Side-chain swaps in a minibinder against Denvervirus dUTP diphosphatase

The target was the dUTP diphosphatase of Denvervirus, or possibly one domain of it.

Target sequence: MKIKIKMFEDDPLFKPKRAHYNDAGADVRSTVDTVILPGQTVKIPLGFGLELPDGYMGVMMSRSGLASKGLVSQNAPVDSGYKGQVHAILTNTTNLAMTIDRFTRVAQLVIVPIMVADFVEEFGNERTSDGFGSTGIK

Starting binder sequence: MTKEEVLKEFEENVPSHLKALGELYGRKKKRKGKLSKKDDEYFLSIYENGMEWVIEQAKEKLKKAEEEEQ

Here is the predicted structure of the unmutated complex.
Amino acid sequence: MKIKIKMFEDDPLFKPKRAHYNDAGADVRSTVDTVILPGQTVKIPLGFGLELPDGYMGVMMSRSGLASKGLVSQNAPVDSGYKGQVHAILTNTTNLAMTIDRFTRVAQLVIVPIMVADFVEEFGNERTSDGFGSTGIK
Amino acid sequence: MTKEEVLKEFEENVPSHLKALGELYGRKKKRKGKLSKKDDEYFLSIYENGMEWVIEQAKEKLKKAEEEEQ
Repeated sequence: MKIKIKMFEDDPLFKPKRAHYNDAGADVRSTVDTVILPGQTVKIPLGFGLELPDGYMGVMMSRSGLASKGLVSQNAPVDSGYKGQVHAILTNTTNLAMTIDRFTRVAQLVIVPIMVADFVEEFGNERTSDGFGSTGIK
Repeated sequence: MTKEEVLKEFEENVPSHLKALGELYGRKKKRKGKLSKKDDEYFLSIYENGMEWVIEQAKEKLKKAEEEEQ
């Protein structure tokens, strides 16, 4: 499957790249130098945009090496209609200031198929009132 | 957190931020040779925004610590 990208940075290093052909995620890099203070969450521009097909989302997932050091990626979805520059949303869960240099691999991009559902206020007649375990209480 | 723990955290965060910023600035200068006025303004903005964050977090935690001592 091919995903078209729009580059917001001239350097080709900002193009998402898999380390191995079958990896779930492609490495993405920070375009900026920044400090992430203890407990702080920051948005880091990644230098590209995605042209996602309908029924797909992008998600910036943590890199295990950074997550084990306490720098974690929030998994906010990138919608198929979004055409702007994408960001990694990183939280420093430690008590020490952390730095991110430009070009540092800060997350991995995963493309996920999704069901775009219509939500309706209808229930099937086959369902009984069996209690919490089957349908929950409203 | 106690008031004392919040104040100690604040005392540590200020120099930690300066150290981190200085290391980041130094690495960029080494890589680039000479930093522009725009580069300097950007790093000053990181410092300023980071200090605002540190101050607001400390104020919020102190307020919560005082409420828990009642």

All structures and binding changes described here were computed, reflecting how favorable each variant's predicted interface looked, and none was measured.

Trial 1 introduced Y42→H and K59→E, both in the binder's second helix, and together they were predicted to raise binding to the target. H42 kept the hydrogen bond that the tyrosine had made to the backbone of target D33, while position 59 had no lasting contact with the target in either form. Binder K28 also began to pack against D33. Neither swap could be credited alone, and both went into the working design.

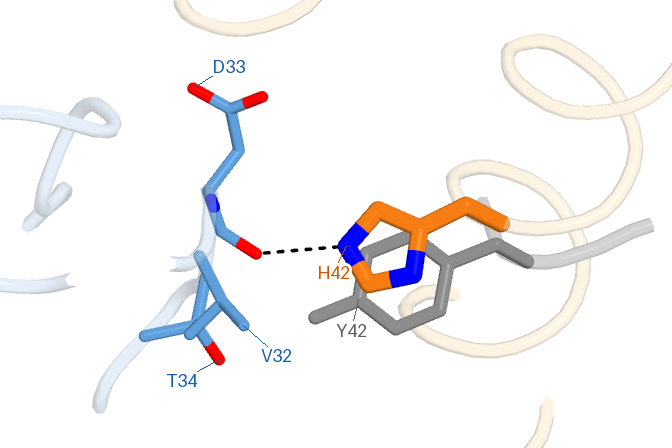
Y42→H beside target V32, D33 and T34, with the old side chain in gray, the new one in orange and the target's residues in blue. Here and below, any dashes link polar atoms that lie close in one sampled model; the discussion ignores those that don't recur across predictions.

In trial 2, predicted binding by the I46→G variant trailed far behind that of the working design. From the second helix, I46 had rested against target V35, which glycine could not reach. Binder H17 also lost its packing on V35, and binder K28 its packing on target D33. The swap probably opened a hole in the hydrophobic cover over V35, and glycine may have weakened the helix too. I46 stayed.

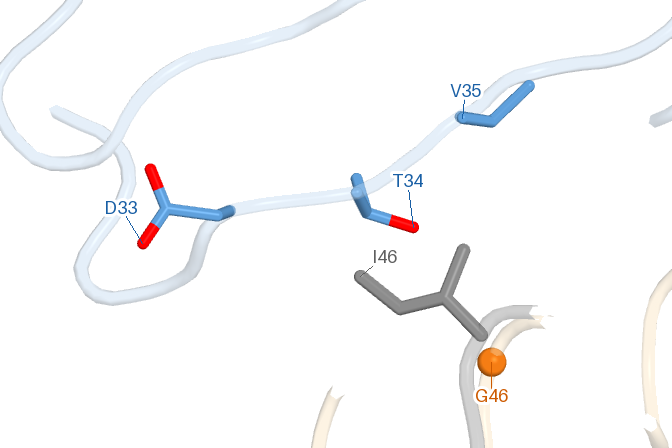
I46→G with target D33, T34 and V35.

Trial 3 set L24→E, in the first helix, against the working design, and its computed binding was far inferior. The leucine had lain across target D33, T34, T99 and D101, whereas the glutamate variant could not be placed reliably on the target. Putting a negative charge between two aspartates, where a nonpolar side chain had packed, was the likely problem. L24 was kept.

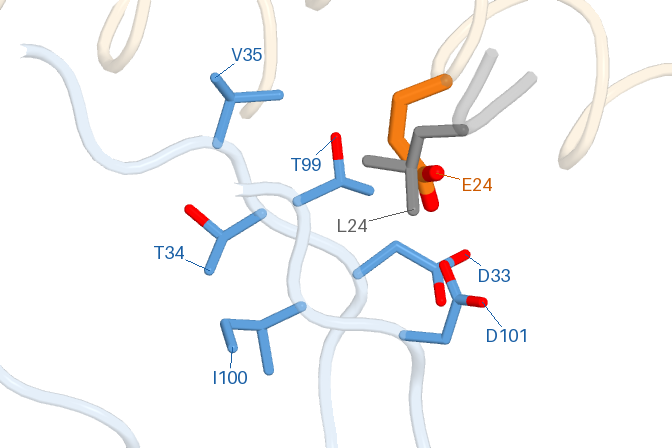
L24→E among target D33, T34, V35, T99, I100 and D101.

Introducing H17→F into the first helix in trial 4 was predicted to strengthen binding. Both rings packed against target V35 and L37, although binder A20 lost touch with V35 after the swap. Phenylalanine probably suited these two aliphatic side chains better because it has no polar ring nitrogens to bury. F17 joined the working design.

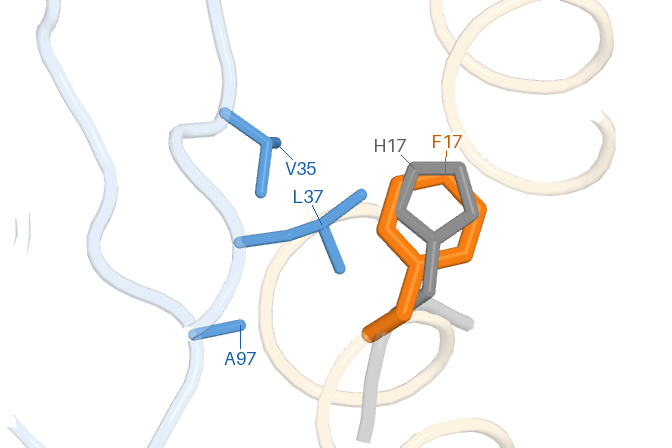
H17→F with target V35, L37 and A97.

In trial 5, modelled binding by the W53→F variant resembled that of the working design. The tryptophan, in the second helix, had spanned target L37, P38, G39 and Q40, and the smaller ring reached only L37 and Q40. Binder Q57 gained a hydrogen bond to the backbone of target P38, which may have offset the lost packing. With no clear gain, W53 remained.

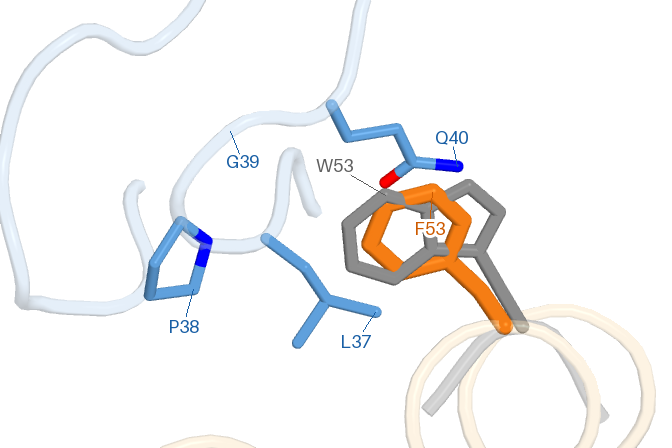
W53→F against target L37, P38, G39 and Q40.

Trial 6 compared K28→Y with the working design and found its predicted binding much poorer. This first-helix lysine had packed against target D33 and formed a salt bridge with it, but tyrosine only grazed that residue. Binder H42 lost its hydrogen bond to the D33 backbone, and binder F43 lost its packing there. The charge pair appeared to hold a wider cluster around the aspartate, and the swap was dropped.

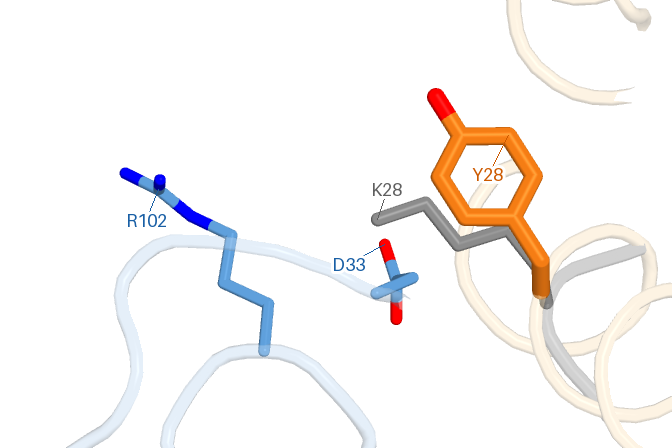
K28→Y near target D33 and R102.

Introducing F17→V in trial 7 was predicted to lower binding sharply. Valine still touched target L37 but no longer reached target V35. On the binder, L21 came off V35, V54 came off L37, and A20 traded its contact with target A97 for one with V35. Hydrophobic character alone was evidently insufficient, perhaps because the short, branched side chain left the site underfilled. F17 stayed.

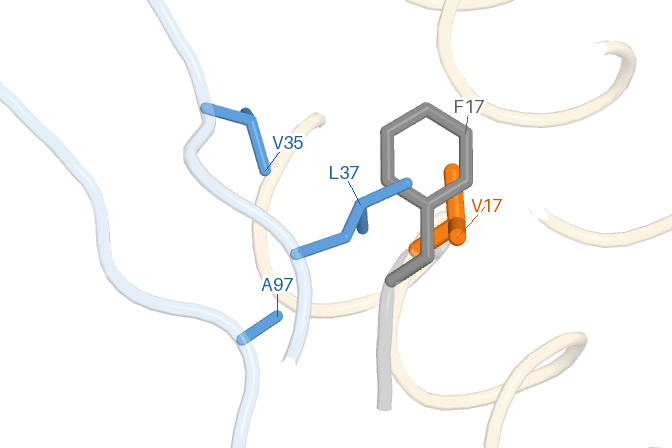
F17→V with target V35, L37 and A97.

In trial 8, computed binding by the W53→M variant fell short of the working design's. Methionine kept target L37 and Q40 and gave up P38 and G39, as phenylalanine had, but this time no new hydrogen bond from binder Q57 appeared. That difference, or the loss of a flat ring against the target surface, could explain why it fared less well. W53 was retained.

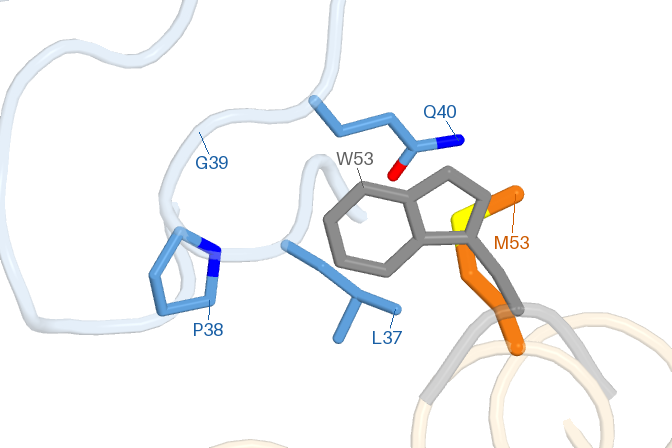
W53→M against target L37, P38, G39 and Q40.

Trial 9 weighed R27→K, in the first helix, against the working design, and its predicted binding proved far inferior. Arginine had made a hydrogen bond to target T99 and a salt bridge with target D101. Lysine packed on D101 and kept the salt bridge, but lost the bond to T99. Binder R31 also lost its salt bridge with D101, and binder A20 its packing on target A97. Arginine's broad guanidinium group could probably serve T99 and D101 at once in a way that a single amine could not. R27 stayed.

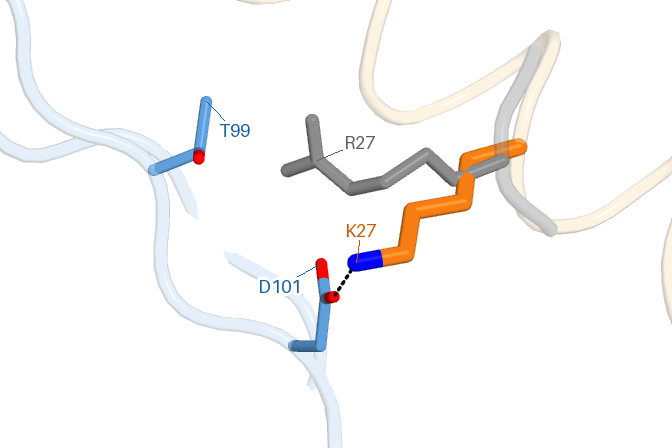
R27→K with target T99 and D101.

Introducing F17→W in trial 10 was predicted to weaken binding greatly. Tryptophan packed on target V35 and L37 just as phenylalanine had, but binder S16 lost its hydrogen bond to the backbone of target A97, and binder A20 lost its packing on that residue. The larger ring may have nudged this end of the helix away from the target loop. The swap was not kept.

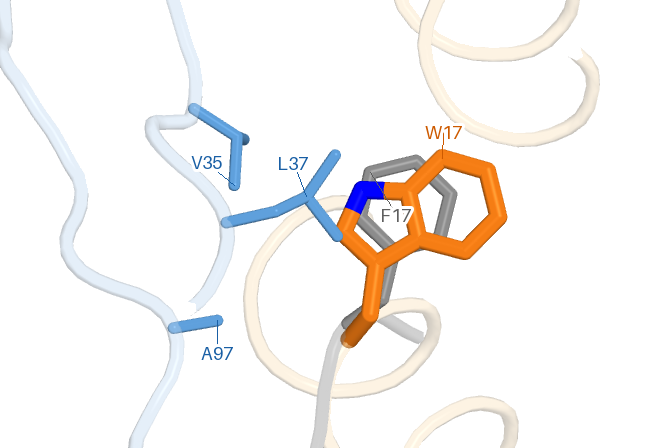
F17→W with target V35, L37 and A97.

In trial 11, modelled binding by the R27→Y variant lagged far behind that of the working design. Tyrosine made only glancing contact with target D101, replacing neither arginine's salt bridge there nor its hydrogen bond to target T99. Binder S16 and A20 both let go of target A97, and binder R31 lost its salt bridge with D101. As with lysine, the losses spread along the helix, suggesting that R27 helped seat it. The arginine remained.

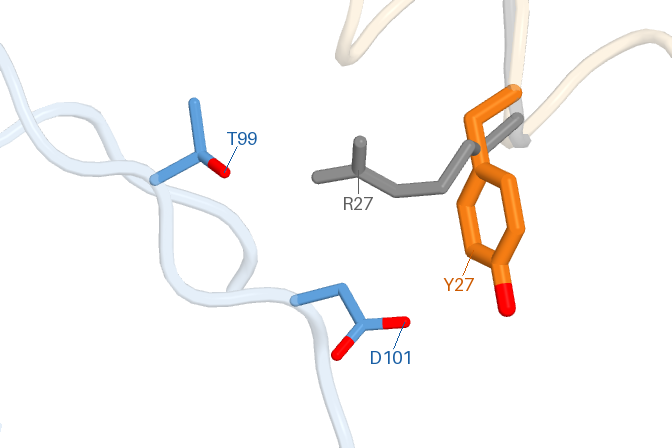
R27→Y with target T99 and D101.

Trial 12 set a variant carrying F17→H and E60→K against the working design, and its computed binding was inferior. Histidine still packed on target V35 and L37, and position 60, in the second helix, stayed clear of the target before and after. Binder A20 regained V35, while binder L21 lost V35 and binder V54 lost L37. The result agreed with the preference for phenylalanine in trial 4, though a contribution from E60→K could not be excluded. Neither swap was carried forward.

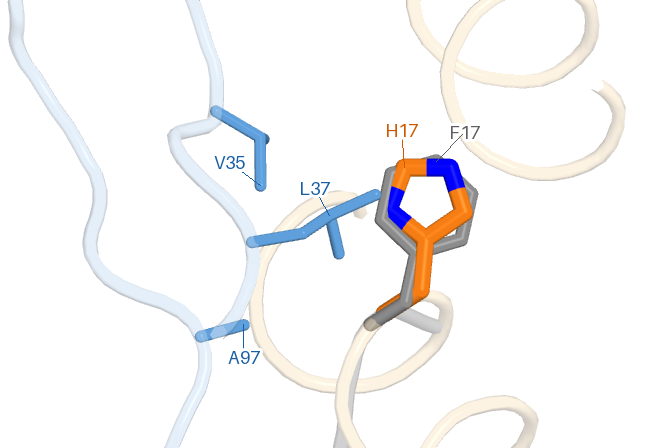
F17→H with target V35, L37 and A97.

Introducing L24→K in trial 13 was predicted to reduce binding severely. In place of leucine's packing on target D33, T34, T99 and D101, there was no dependable bound arrangement at all. A positive charge might have seemed a match for the aspartates, yet it fared as glutamate had, which pointed to a need for nonpolar packing over charge of either sign. L24 stayed.

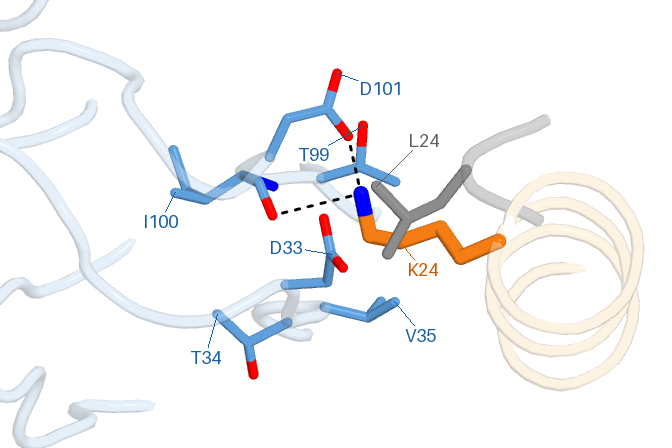
L24→K among target D33, T34, V35, T99, I100 and D101.

In trial 14, predicted binding by the L21→V variant trailed that of the working design. Both side chains packed on target V35 from the first helix, but with valine, binder A20 shifted from target A97 to V35. The shorter side chain may have let the helix settle differently, and valine is also less suited to helices than leucine. L21 was retained.

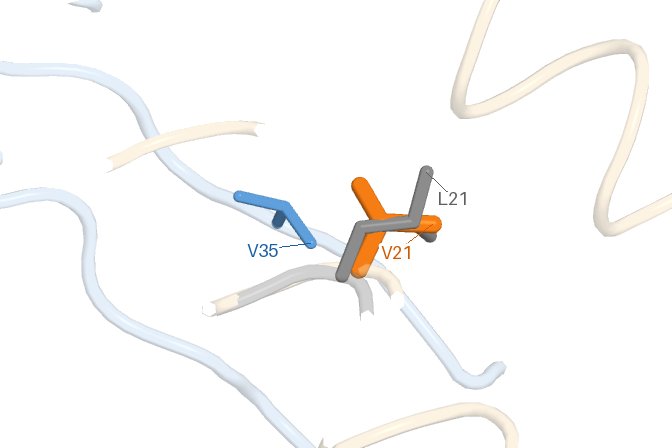
L21→V next to target V35.

Trial 15 measured nothing new in charge but added bulk with L24→Y, and modelled binding was far inferior to the working design's. Leucine's contacts with target D33, T34, T99 and D101 again gave way to an uncertain placement of the binder. Since an uncharged ring did as poorly as the charged side chains, the site seemed to require a compact shape as well as nonpolar character. The leucine was kept.

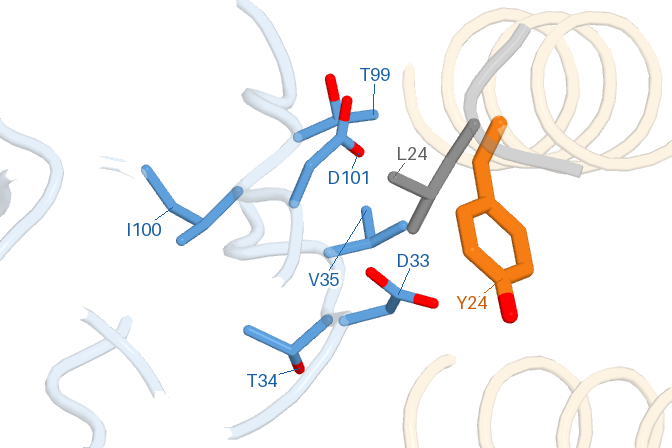
L24→Y among target D33, T34, V35, T99, I100 and D101.

Introducing F17→Y in trial 16 was predicted to lower binding by a wide margin. The ring still packed on target V35 and L37, and the only contact lost was that of binder A20 with target A97, as had also happened with valine and tryptophan. The contacts did not fully explain so large a drop, though the added hydroxyl may have been hard to accommodate in a snug, nonpolar site. F17 remained.

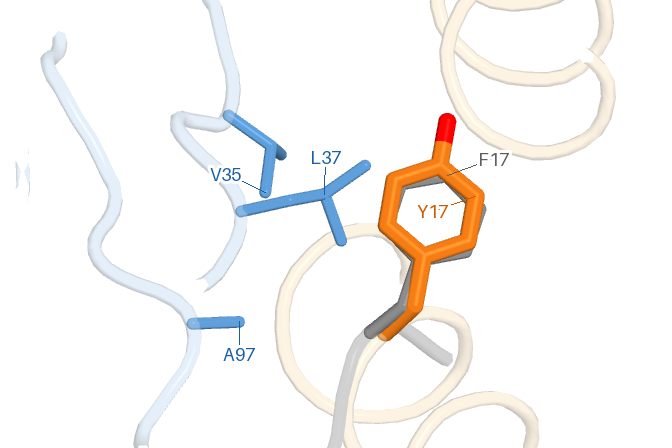
F17→Y with target V35, L37 and A97.

In trial 17, computed binding by the P15→K variant surpassed that of the working design. Neither residue made sustained contact with the target, so the contacts did not account for the gain. Replacing proline may have changed the first helix just ahead of binder S16 and F17, or the added charge may have helped at a distance. K15 was adopted.

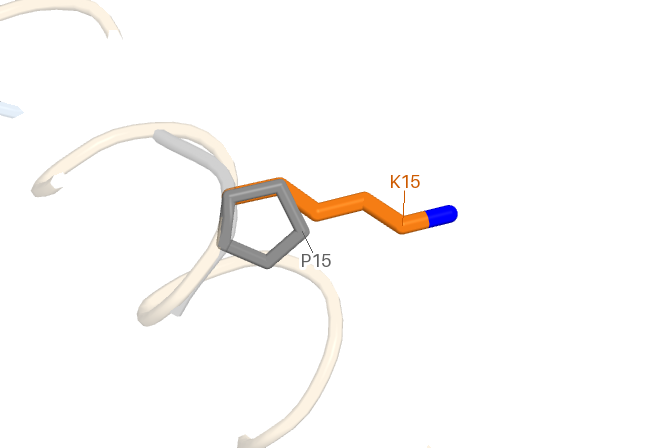
P15→K, with no target residue close enough to be drawn.

The best design overall carried P15→K, H17→F, Y42→H and K59→E. It had a confidently modelled interface, and its predicted binding was far better than that of the starting design.

Final binder sequence: MTKEEVLKEFEENVKSFLKALGELYGRKKKRKGKLSKKDDEHFLSIYENGMEWVIEQAEEKLKKAEEEEQ

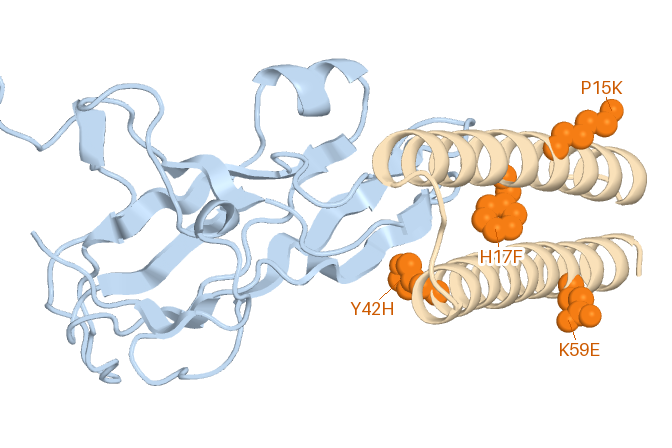
The whole final complex, with the target in pale blue, the binder in pale orange and the side chains that differ from the start as orange spheres.

On this target, the predictions favored close hydrophobic cover over V35 and L37, supplied by binder F17, L21, I46 and V54. Position 17 did best with phenylalanine, less well with histidine, and much worse with valine, tyrosine or tryptophan. Shortening binder L21 or I46 was disfavored. Binder position 53 suited an aromatic ring, tryptophan or phenylalanine, against target L37 and Q40, and methionine was a poorer substitute.

Around target D33 and D101, the predictions favored leucine at binder position 24, where either charge or a bulky ring was to be avoided, with basic residues nearby. These were R27 for target T99 and D101, K28 for D33, and R31 for both aspartates. Even lysine could not stand in for R27, and tyrosine suited neither position 27 nor 28. The favored arrangement also kept binder H42 hydrogen-bonded to the backbone of target D33, and binder S16 and A20 against target A97, a contact that many of the poorer variants loosened.